# Talking a small protein onto a terminase subunit

Our target is the terminase small subunit from Nitrosomonas, possibly just one domain of it. Small terminase subunits help viruses package their DNA.

The target's sequence: MNKHKRGHWESSNKLQLTQKQEAFALGIVWGLNLSDAYRRAGYRGGCSKTINEAASRLYKNSKVIARIEELRRPIVERTQITLERHLEILEEIRDKAVEKSKYGIAINAHIALGRALGFY

Against it sits a minibinder of 85 residues, and this is where we begin: MKLNISEEEKDVLLEILYSQNKEAIKRNATEEEALEAVFKVISVVVPAGIDAEKLLREIRREAEEEGAQNYVDVLDVVIDVLAGQ

The predicted pose of the binder on its target:
């Protein structure tokens, strides 16, 4: 099974994702954890341990992996908001929070700036 | 902004972001957690060409309804930043 990545183009024509598999893949791409993506996709489950195990298995499904990779490509290419713009918004949030005497929020925005610049 | 995202992808994105923020609101997220979740909304929806202010005001309505003051405080700051641009 050495050419699965190559064959998924043709497999898309023959083996389509179910609606639930597609919704799960989208959930993962947009940042849901495994269990939340699994539940949001409409899968029924019992306890949270069983759901977590089932979500983990679904995450490793080759069709699901391929779909996640497809969905991430456009986002990565186009969501490269400039680092400069990212920092500008965080600075404005920090400064606005100080203006409103919300110093906890201001500190958290300042820490987020440090993380974006690689200080942490 | 010229991100080519289908309307179906936009709908799913909006649903996911609402769900993440609603869950954080129900868990009574800290200010730090609220800021992270709210900023994630901005960083994803702005490149997609989605109105971030409108979405954040809808999230604020849910936070206010649930009594999640940390979330309301964060959203008031962030919304004012976006409205002032």
């Amino acid at each position: 099974m050495n050419k699965h990545k190559r064959g998924h183009w043709e497999s898309s024509n023959k083996l389509q994702l179910t609606q639930k598999q597609e919704a799960f893949a989208l959930g993962i791409v947009w940042g849901l954890n495994l269990s939340d993506a699994y539940r949001r996709a409409g899968y029924r489950g019992g306890c949270s341990k069983t759901i977590n195990e089932a979500a983990s298995r679904l995450y490793k499904n080759s069709k699901v992996i391929a779909r996640i990779e497809e969905l991430r490509r456009p986002i990565v290419e186009r969501t490269q908001i400039t680092l400069e713009r990212h920092l500008e918004i965080l600075e404005e949030i920090r400064d606005k929070a100080v203006e409103k005497s919300k110093y906890g929020i201001a500190i958290n925005a300042h820490i987020a700036l440090g993380r974006a610049l690689g200080f942490y | 902004m010229k991100l080519n995202i289908s309307e179906e992808e936009k709908d799913v994105l909006l649903e996911i972001l609402y769900s993440q923020n609603k869950e954080a609101i129900k868990r009574n997220a800290t200010e730090e957690e609220a800021l992270e979740a709210v900023f994630k909304v901005i960083s994803v929806v702005v490149p997609a060409g989605i109105d971030a202010e409108k979405l954040l005001r809808e999230i604020r309505r849910e936070a206010e309804e649930e009594g999640a003051q940390n979330y309301v405080d964060v959203l008031d700051v962030v919304i004012d930043v976006l409205a002032g641009q």

Everything I show you is computed, structures and outcomes alike: each verdict rests on a model's scoring of the interface, and nothing has been measured.

Three binder helices do the modelled work. On helix 1, Leu13 and Ile16 lean on the target's Trp30, Glu15 forms a salt bridge with the target's Arg40, and Gln20 hydrogen-bonds to the backbone of the target's Gly31. On helix 2, Phe39 nestles among the target's His86, Ile89, Leu90 and Ile93, while Leu35 rests on its Asn108 and Ala109. Nearby, Glu32 pairs with the target's Arg115. On helix 4, Val77 and Val81 cover the target's Ile93 and Lys96, and Asp73 and Asp80 form salt bridges with its Lys102 and Lys100.

So the target offers greasy patches ringed by positive charge. Guess each outcome before I give it.

## Round 1: L3V and I16F

One swap is in the binder's opening loop, the other on helix 1. Binding to the target under L3V and I16F is predicted to be preserved, more or less, so the best design so far stays as it is.

Val3 still rests on the target's Arg78, as Leu3 does. Phe16 gives up the target's Gly27, Trp30 and Leu32 and settles on Gly31. Elsewhere, the binder's Val12 gains Trp30 while its Val44 loses it. These trades may simply cancel.

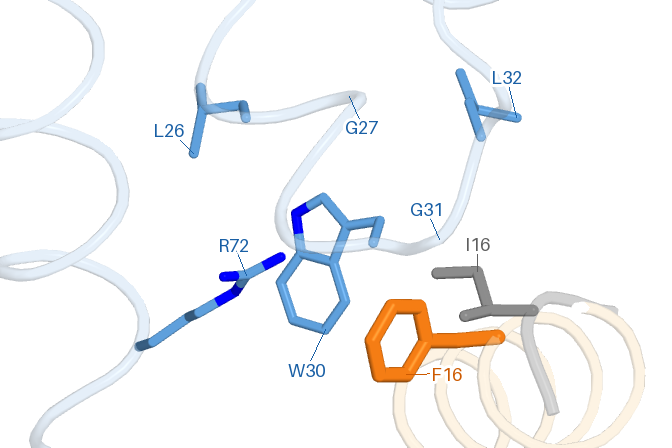
Close-up of I16F, with the old side chain in gray, the new one in orange and target residues Trp30, Gly31 and Leu32 among those in blue. In every panel, a dashed line is a polar contact in that particular model; the discussion ignores those that don't recur across predictions.

## Round 2: E15L and E31A

Both swaps remove an acid, one from helix 1 and one from helix 2. Due to E15L and E31A, the interaction is predicted to be undermined, and neither swap is kept.

Before the change, Glu15 pairs with the target's Arg40 and Glu31 rests on its Ile105. Afterwards the model cannot place the binder reliably, so there are no new contacts to read. Losing negative charge opposite an arginine is a likely contributor, but the two swaps can't be separated.

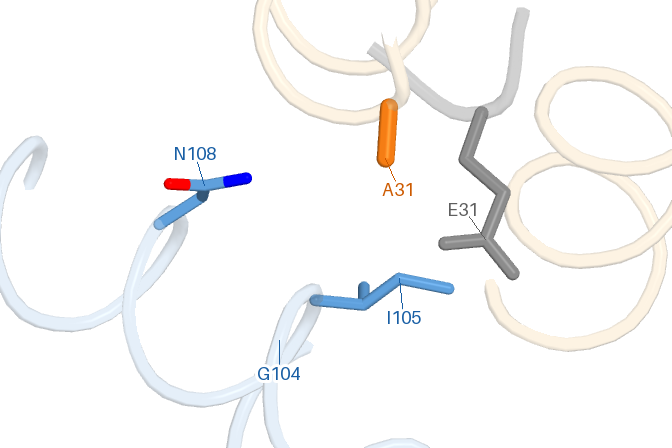
Close-up of E31A near target residues Gly104, Ile105 and Asn108.

## Round 3: L13R and P47G

Now a leucine on helix 1 becomes arginine, and a proline on helix 2 becomes glycine. Bottom line on L13R and P47G: improved binding, by prediction. Both are carried forward.

The local contacts don't explain it. Leu13 sits firmly on the target's Trp30, whereas Arg13 only grazes Trp30 and Ile75. Pro47 rests on the target's Thr79, whereas Gly47 makes just a light touch on Arg78. The one clear gain is the binder's Ile42, which now packs against the target's Ile89. Which swap deserves the credit remains open.

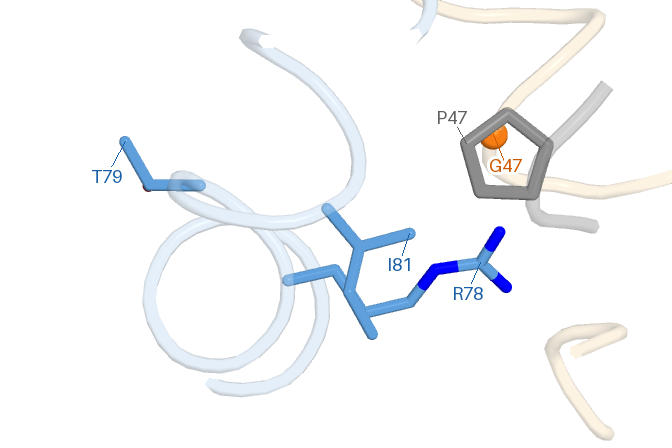
Close-up of P47G near target residues Arg78, Thr79 and Ile81.

## Round 4: K2F and F39M

These swaps put a phenylalanine near the start of the chain and a methionine in the middle of helix 2. Relative to the best design so far, K2F and F39M make the binder a better predicted partner for the target, and both are kept.

Lys2 has no steady contact; Phe2 lightly brushes the target's Ile81. Phe39 covers the target's His86, Ile89, Leu90 and Ile93, while Met39 keeps only His86 and Leu90. The binder's Leu35 picks up Ile93, but its Glu31 loses a hydrogen bond to the backbone of Ile105. On paper that is hardly a gain, so the contacts leave this result unexplained.

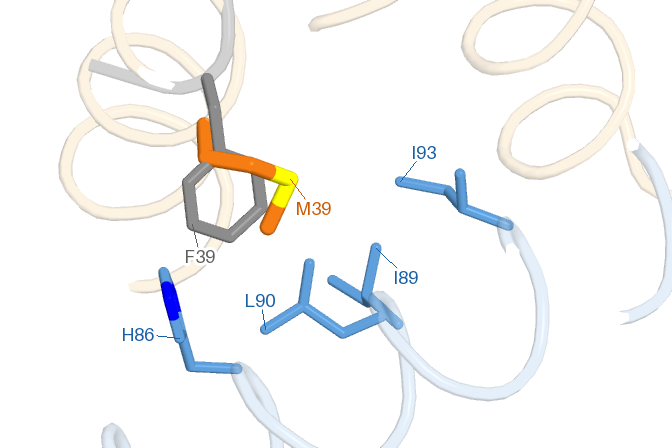
Close-up of F39M near target residues His86, Ile89, Leu90 and Ile93.

## Round 5: S43D

A single swap this time, on helix 2. S43D appears, in the model, to improve binding to the target, and it joins the best design so far.

Ser43 only skims the target's Thr82 and His86. Asp43 packs on Ile81 and hydrogen-bonds to His86. The binder also shifts on the surface: its Glu9 forms a salt bridge with the target's Arg78, its Glu31 regains the hydrogen bond to the backbone of Ile105, and its Val46 reaches Ile81. Aspartate's charged, polar group probably suits His86 better than serine's small hydroxyl.

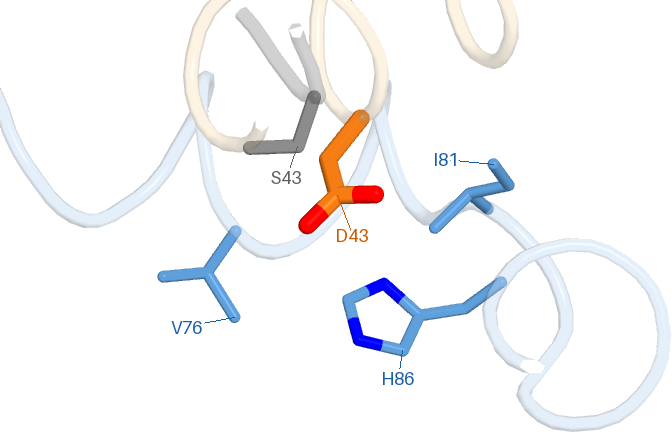
Close-up of S43D near target residues Val76, Ile81 and His86.

## Round 6: E32Y and V81Y

Two tyrosines arrive, one on helix 2 and one on helix 4. Binding after E32Y and V81Y is predicted to be worse than that of the best design so far, so both are dropped.

Locally they look busy. Tyr32 gives up a salt bridge with the target's Arg115 but packs on Asn108, Ile111, Ala112 and Arg115, with a hydrogen bond to Arg115. Tyr81 keeps Val81's contacts with Glu92, Ile93 and Lys96 and adds a hydrogen bond to Glu92. But the binder shifts, and its Leu35, Val77 and Val78 all lose the target's Ile93. That lost greasy contact may be the cost, though we can't say which tyrosine brings it.

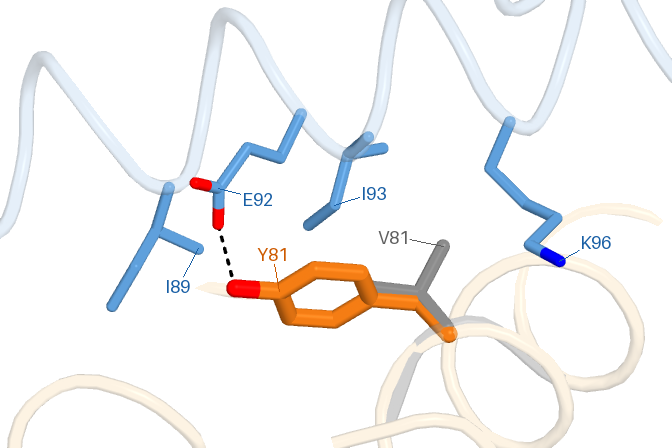
Close-up of V81Y, the old binder laid onto the new pose, near target residues Ile89, Glu92, Ile93 and Lys96.

## Round 7: L3N and R27M

Back to the opening loop, plus a swap on helix 1. Binding to the target under L3N and R27M is predicted to be roughly preserved, and the best design so far stands.

Leu3 rests on the target's Arg78; Asn3 merely grazes Arg78 and Glu77. Position 27 has no steady contact with the target as either arginine or methionine. The binder shifts a little, yet little seems to depend on either site.

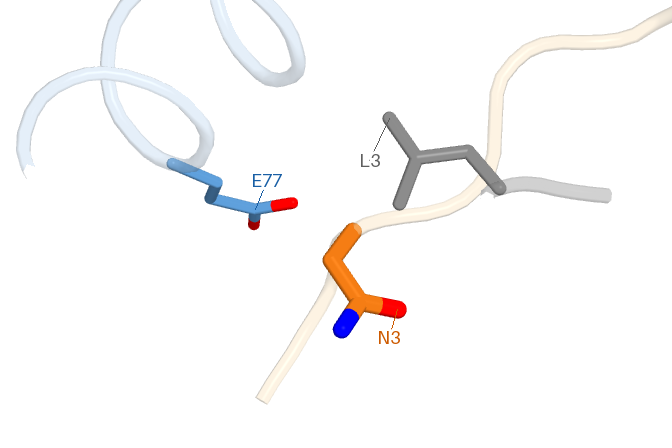
Close-up of L3N, the old binder laid onto the new pose, near target residue Glu77.

## Round 8: E8R and K40M

One swap reverses a charge on helix 1, and the other removes one on helix 2. Due to E8R and K40M, the interaction is, by prediction, largely undisturbed, and neither is adopted.

Residue 8 has no steady contact before or after. Lys40 has none either, but Met40 packs on the target's Trp30. That extra greasy contact brings no clear predicted benefit, and the contacts don't say why.

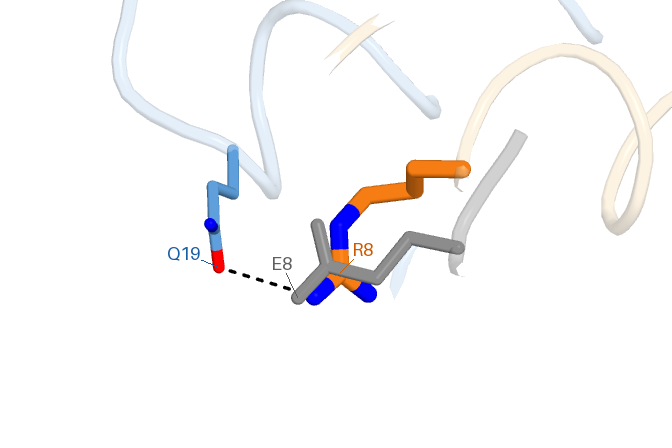
Close-up of E8R, the old binder laid onto the new pose, near target residue Gln19.

## Round 9: R13L

This swap restores the starting leucine at position 13, alone. Bottom line on R13L: poorer binding, the model expects. Arg13 stays.

Now we have a clean test of arginine against leucine in this background. Both pack on the target's Trp30, so the direct contact doesn't separate them. What does change is the binder's position, and with it goes the salt bridge between its Glu9 and the target's Arg78. That loss may be part of the answer.

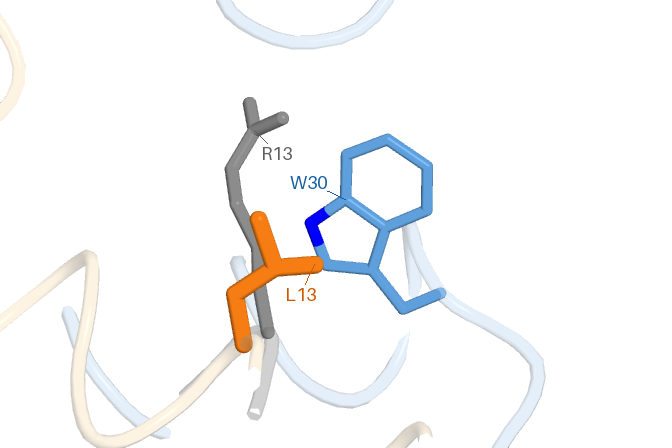
Close-up of R13L, the old binder laid onto the new pose, near target residue Trp30.

## Round 10: L35N

Another lone swap, in the middle of helix 2. Relative to the best design so far, L35N makes the binder a far poorer predicted partner for the target, and it is rejected.

Leu35 packs on the target's Ile93, Asn108 and Ala109; Asn35 holds only Asn108. The binder shifts, and three more contacts go: Glu31's hydrogen bond to the backbone of Ile105, Glu32's salt bridge with Arg115, and Met39's packing on Ile89. A polar side chain is probably a poor substitute for leucine against a greasy patch.

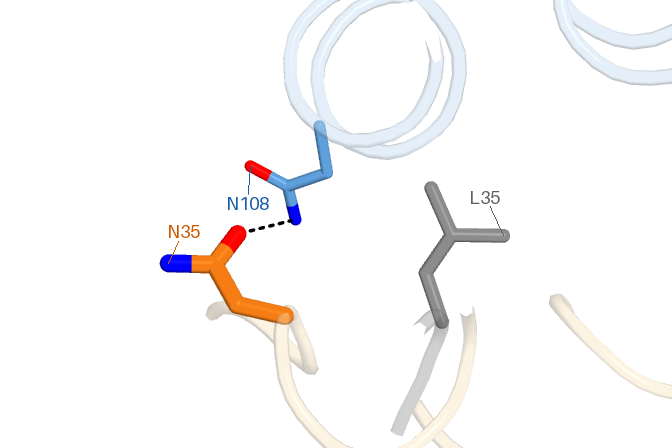
Close-up of L35N, the old binder laid onto the new pose, near target residue Asn108.

## Round 11: I16A and V81Y

Tyrosine returns at position 81, this time alongside a smaller residue on helix 1. I16A and V81Y appear, in the model, to improve binding to the target, and both are carried forward.

Ile16 packs on the target's Trp30, while Ala16 sits on Gly31 and Leu32. The binder's Glu8, Glu9 and Val12 now all pack on Trp30; perhaps the smaller alanine leaves them room. Tyr81 keeps Glu92, Ile93 and Lys96, adds Ile89, and hydrogen-bonds to Glu92. Since V81Y also features in the poorer pair of round 6, its value may depend on its company.

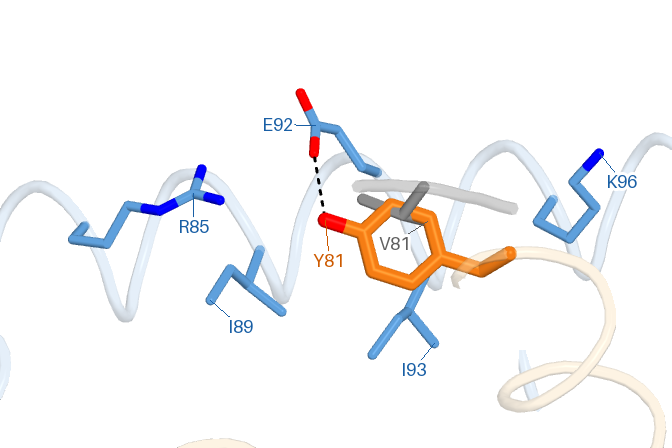
Close-up of V81Y near target residues Arg85, Ile89, Glu92, Ile93 and Lys96.

## Round 12: E9R

One swap, reversing a charge on helix 1. Binding after E9R is predicted to be worse than that of the best design so far, so Glu9 remains.

Glu9 packs on the target's Trp30, hydrogen-bonds to it, and forms a salt bridge with Arg78. Arg9 has no steady contact at all. The binder's Glu8 and Val12 also come away from Trp30, and its Arg13 loses a hydrogen bond to Thr79. Like charges repel, so an arginine facing the target's Arg78 is a likely misfit.

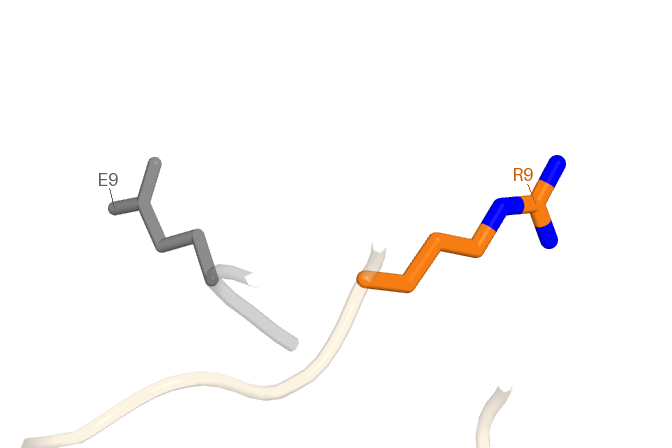
Close-up of E9R, the old binder laid onto the new pose, with no target residue close enough to be drawn.

## Round 13: L3M and E32A

The loop again, together with an acid on helix 2. Binding to the target under L3M and E32A is predicted to hold at about the same level, and the best design so far is unchanged.

Met3 grazes the target's Arg78 just as Leu3 does. Ala32 loses the salt bridge with Arg115 and keeps only a faint touch on Asn108. That salt bridge probably contributes little to the prediction.

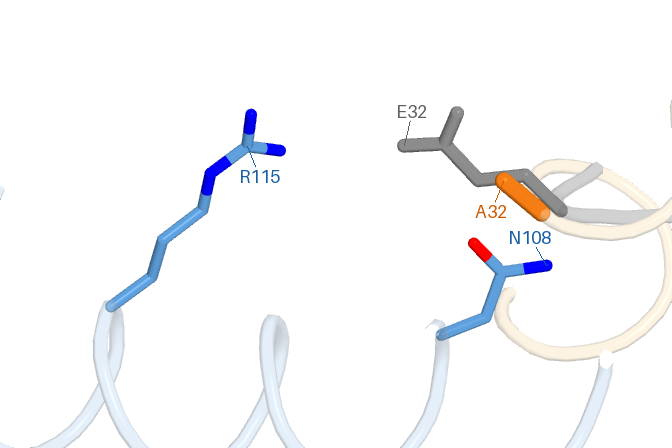
Close-up of E32A near target residues Asn108 and Arg115.

## Round 14: R13L and E31P

Leucine is back at position 13, now with a proline on helix 2. Due to R13L and E31P, the interaction is predicted to be badly undermined, and both are discarded.

Leu13 still packs on the target's Trp30 but lacks Arg13's hydrogen bond to Thr79. Glu31 packs on Gly104 and Ile105 and hydrogen-bonds to Asn108 and to the backbone of Ile105; Pro31 just brushes Asn108. Proline's side chain cannot make those hydrogen bonds, which probably hurts, but the blame is shared.

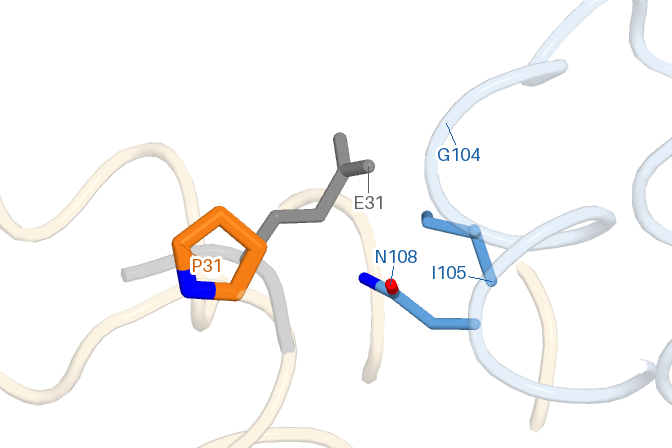
Close-up of E31P near target residues Gly104, Ile105 and Asn108.

## Round 15: V12L and D43G

A slightly larger greasy residue goes onto helix 1, and glycine replaces the aspartate on helix 2. Bottom line on V12L and D43G: far poorer binding, as modelled. Neither is kept.

Leu12 holds the target's Trp30 and Arg40 but exchanges Leu32 for Leu26. Gly43 loses the hydrogen bond to His86 and barely meets Ile81. Glycine has no side chain to offer His86, a plausible part of the damage, though V12L may contribute too.

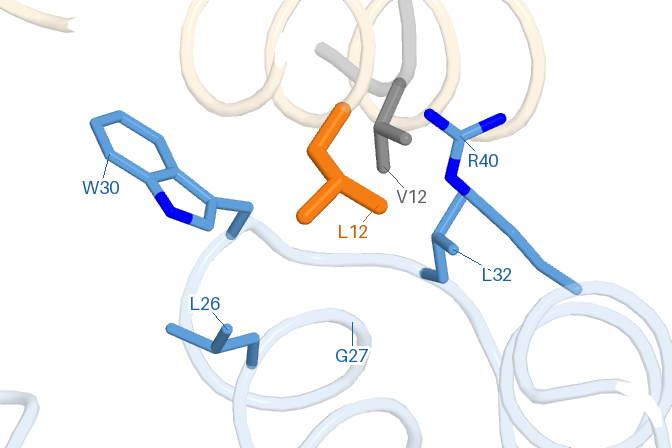
Close-up of V12L near target residues Leu26, Gly27, Trp30, Leu32 and Arg40.

## Round 16: E8K and A16I

Two helix 1 swaps: a charge reversal, and isoleucine back at position 16. Relative to the best design so far, E8K and A16I make the binder a poorer predicted partner for the target, and it stays as it was.

Glu8 packs on the target's Trp30; Lys8 finds nothing steady. Ala16 rests on Gly31 and Leu32, whereas Ile16 moves to Val29. The binder shifts, and its Glu9 and Val12 lose Trp30. The bulkier isoleucine may crowd this spot, but the pair leaves that unproven.

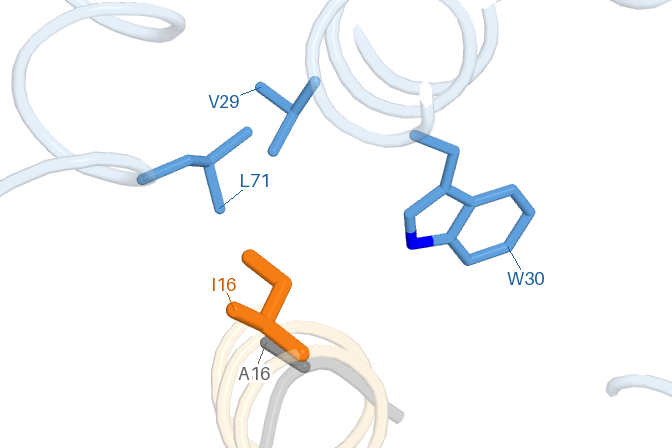
Close-up of A16I, the old binder laid onto the new pose, near target residues Val29, Trp30 and Leu71.

## Round 17: E31D and M39R

Helix 2 takes both swaps: a shorter acid and a new positive charge. E31D and M39R appear, in the model, to impair binding to the target severely, and both are turned down.

Asp31 keeps the charge but only grazes the target's Asn108, losing Gly104, Ile105 and both hydrogen bonds. Arg39 gains a hydrogen bond to His86 and holds Leu90, but drops Ile89. A charged residue is probably ill-suited to this greasy patch, though its share of the loss is unknown.

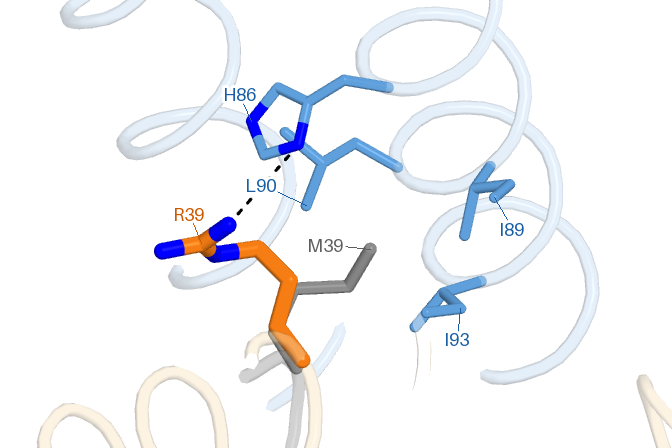
Close-up of M39R near target residues His86, Ile89, Leu90 and Ile93.

## Round 18: D73P

A lone swap on helix 4. Binding after D73P is predicted to be worse than that of the best design so far, so Asp73 stays.

Asp73 forms a salt bridge with the target's Lys102. Pro73 merely touches Ile105. Proline carries no charge to pair with that lysine, which probably accounts for some of the loss.

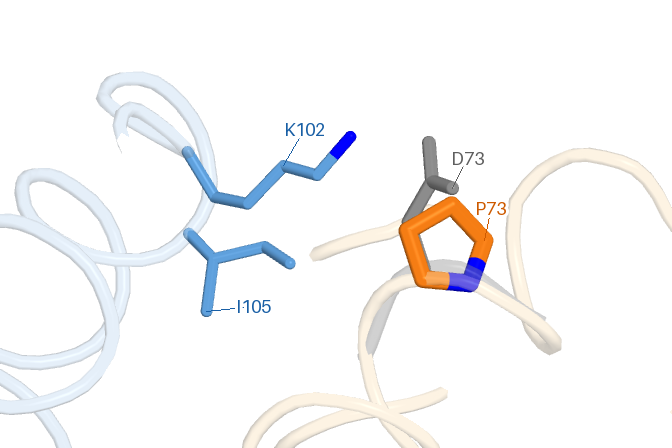
Close-up of D73P near target residues Lys102 and Ile105.

## Round 19: E8D and E9D

Two neighbouring acids on helix 1 each become one carbon shorter. Binding to the target under E8D and E9D is predicted to be impaired, and the glutamates remain.

Asp8 leaves the target's Trp30 for faint touches on Leu26 and Arg40. Asp9 loses its hydrogen bond to Trp30 and its salt bridge with Arg78, keeping light contact with Leu26 and Trp30. The charge is unchanged, so the shorter reach is the likelier problem.

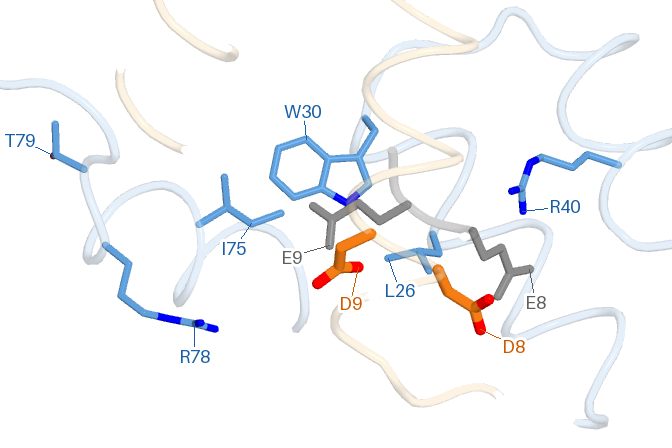
Close-up of E8D and E9D near target residues Leu26, Trp30, Arg40, Ile75, Arg78 and Thr79.

## Where we end up

The overall best is the design from round 11. It carries K2F, L13R, I16A, F39M, S43D, P47G and V81Y, and is predicted to bind far better than the start.

The final sequence: MFLNISEEEKDVRLEALYSQNKEAIKRNATEEEALEAVMKVIDVVVGAGIDAEKLLREIRREAEEEGAQNYVDVLDVVIDYLAGQ

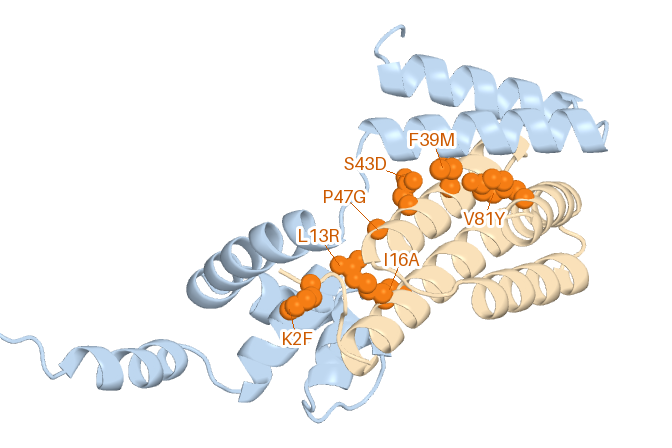
The whole final complex, with the target in pale blue, the binder in pale orange and the side chains that differ from the start as orange spheres.

## What this target wants from a binder

The predictions favor a greasy core edged with well-placed acids. The firmest lesson about the core is Leu35: against the target's Ile93, Asn108 and Ala109, asparagine alone is very costly. Position 39 seems to want an uncharged, greasy residue such as methionine, though both its swaps came with partners.

Around the target's Trp30 and Arg78, the predictions favor glutamate at position 9. Arginine has the wrong charge, and aspartate, tried together with E8D, seems too short. Arg13 is favored over leucine, for reasons the contacts only partly show. Alanine at 16 looks better than isoleucine, but it was never tested alone.

On helix 2, Asp43 suits the target's His86: it helps on its own, and the pair that removes it fares far worse. Glu31 looks valuable near Ile105 and Asn108, since alanine, proline and aspartate all appear in losing pairs, but none was tried alone. On helix 4, keep Asp73 opposite Lys102. Tyr81 is promising alongside Ala16, but not proven by itself.

Positions 3, 27 and 40 look forgiving, and Glu32 can apparently become alanine at little cost. What the predictions advise against is polarity in the greasy core, positive charge facing Arg78, and proline in place of a working acid. And count contacts with caution: rounds 3 and 4 improve the prediction without an obviously richer interface.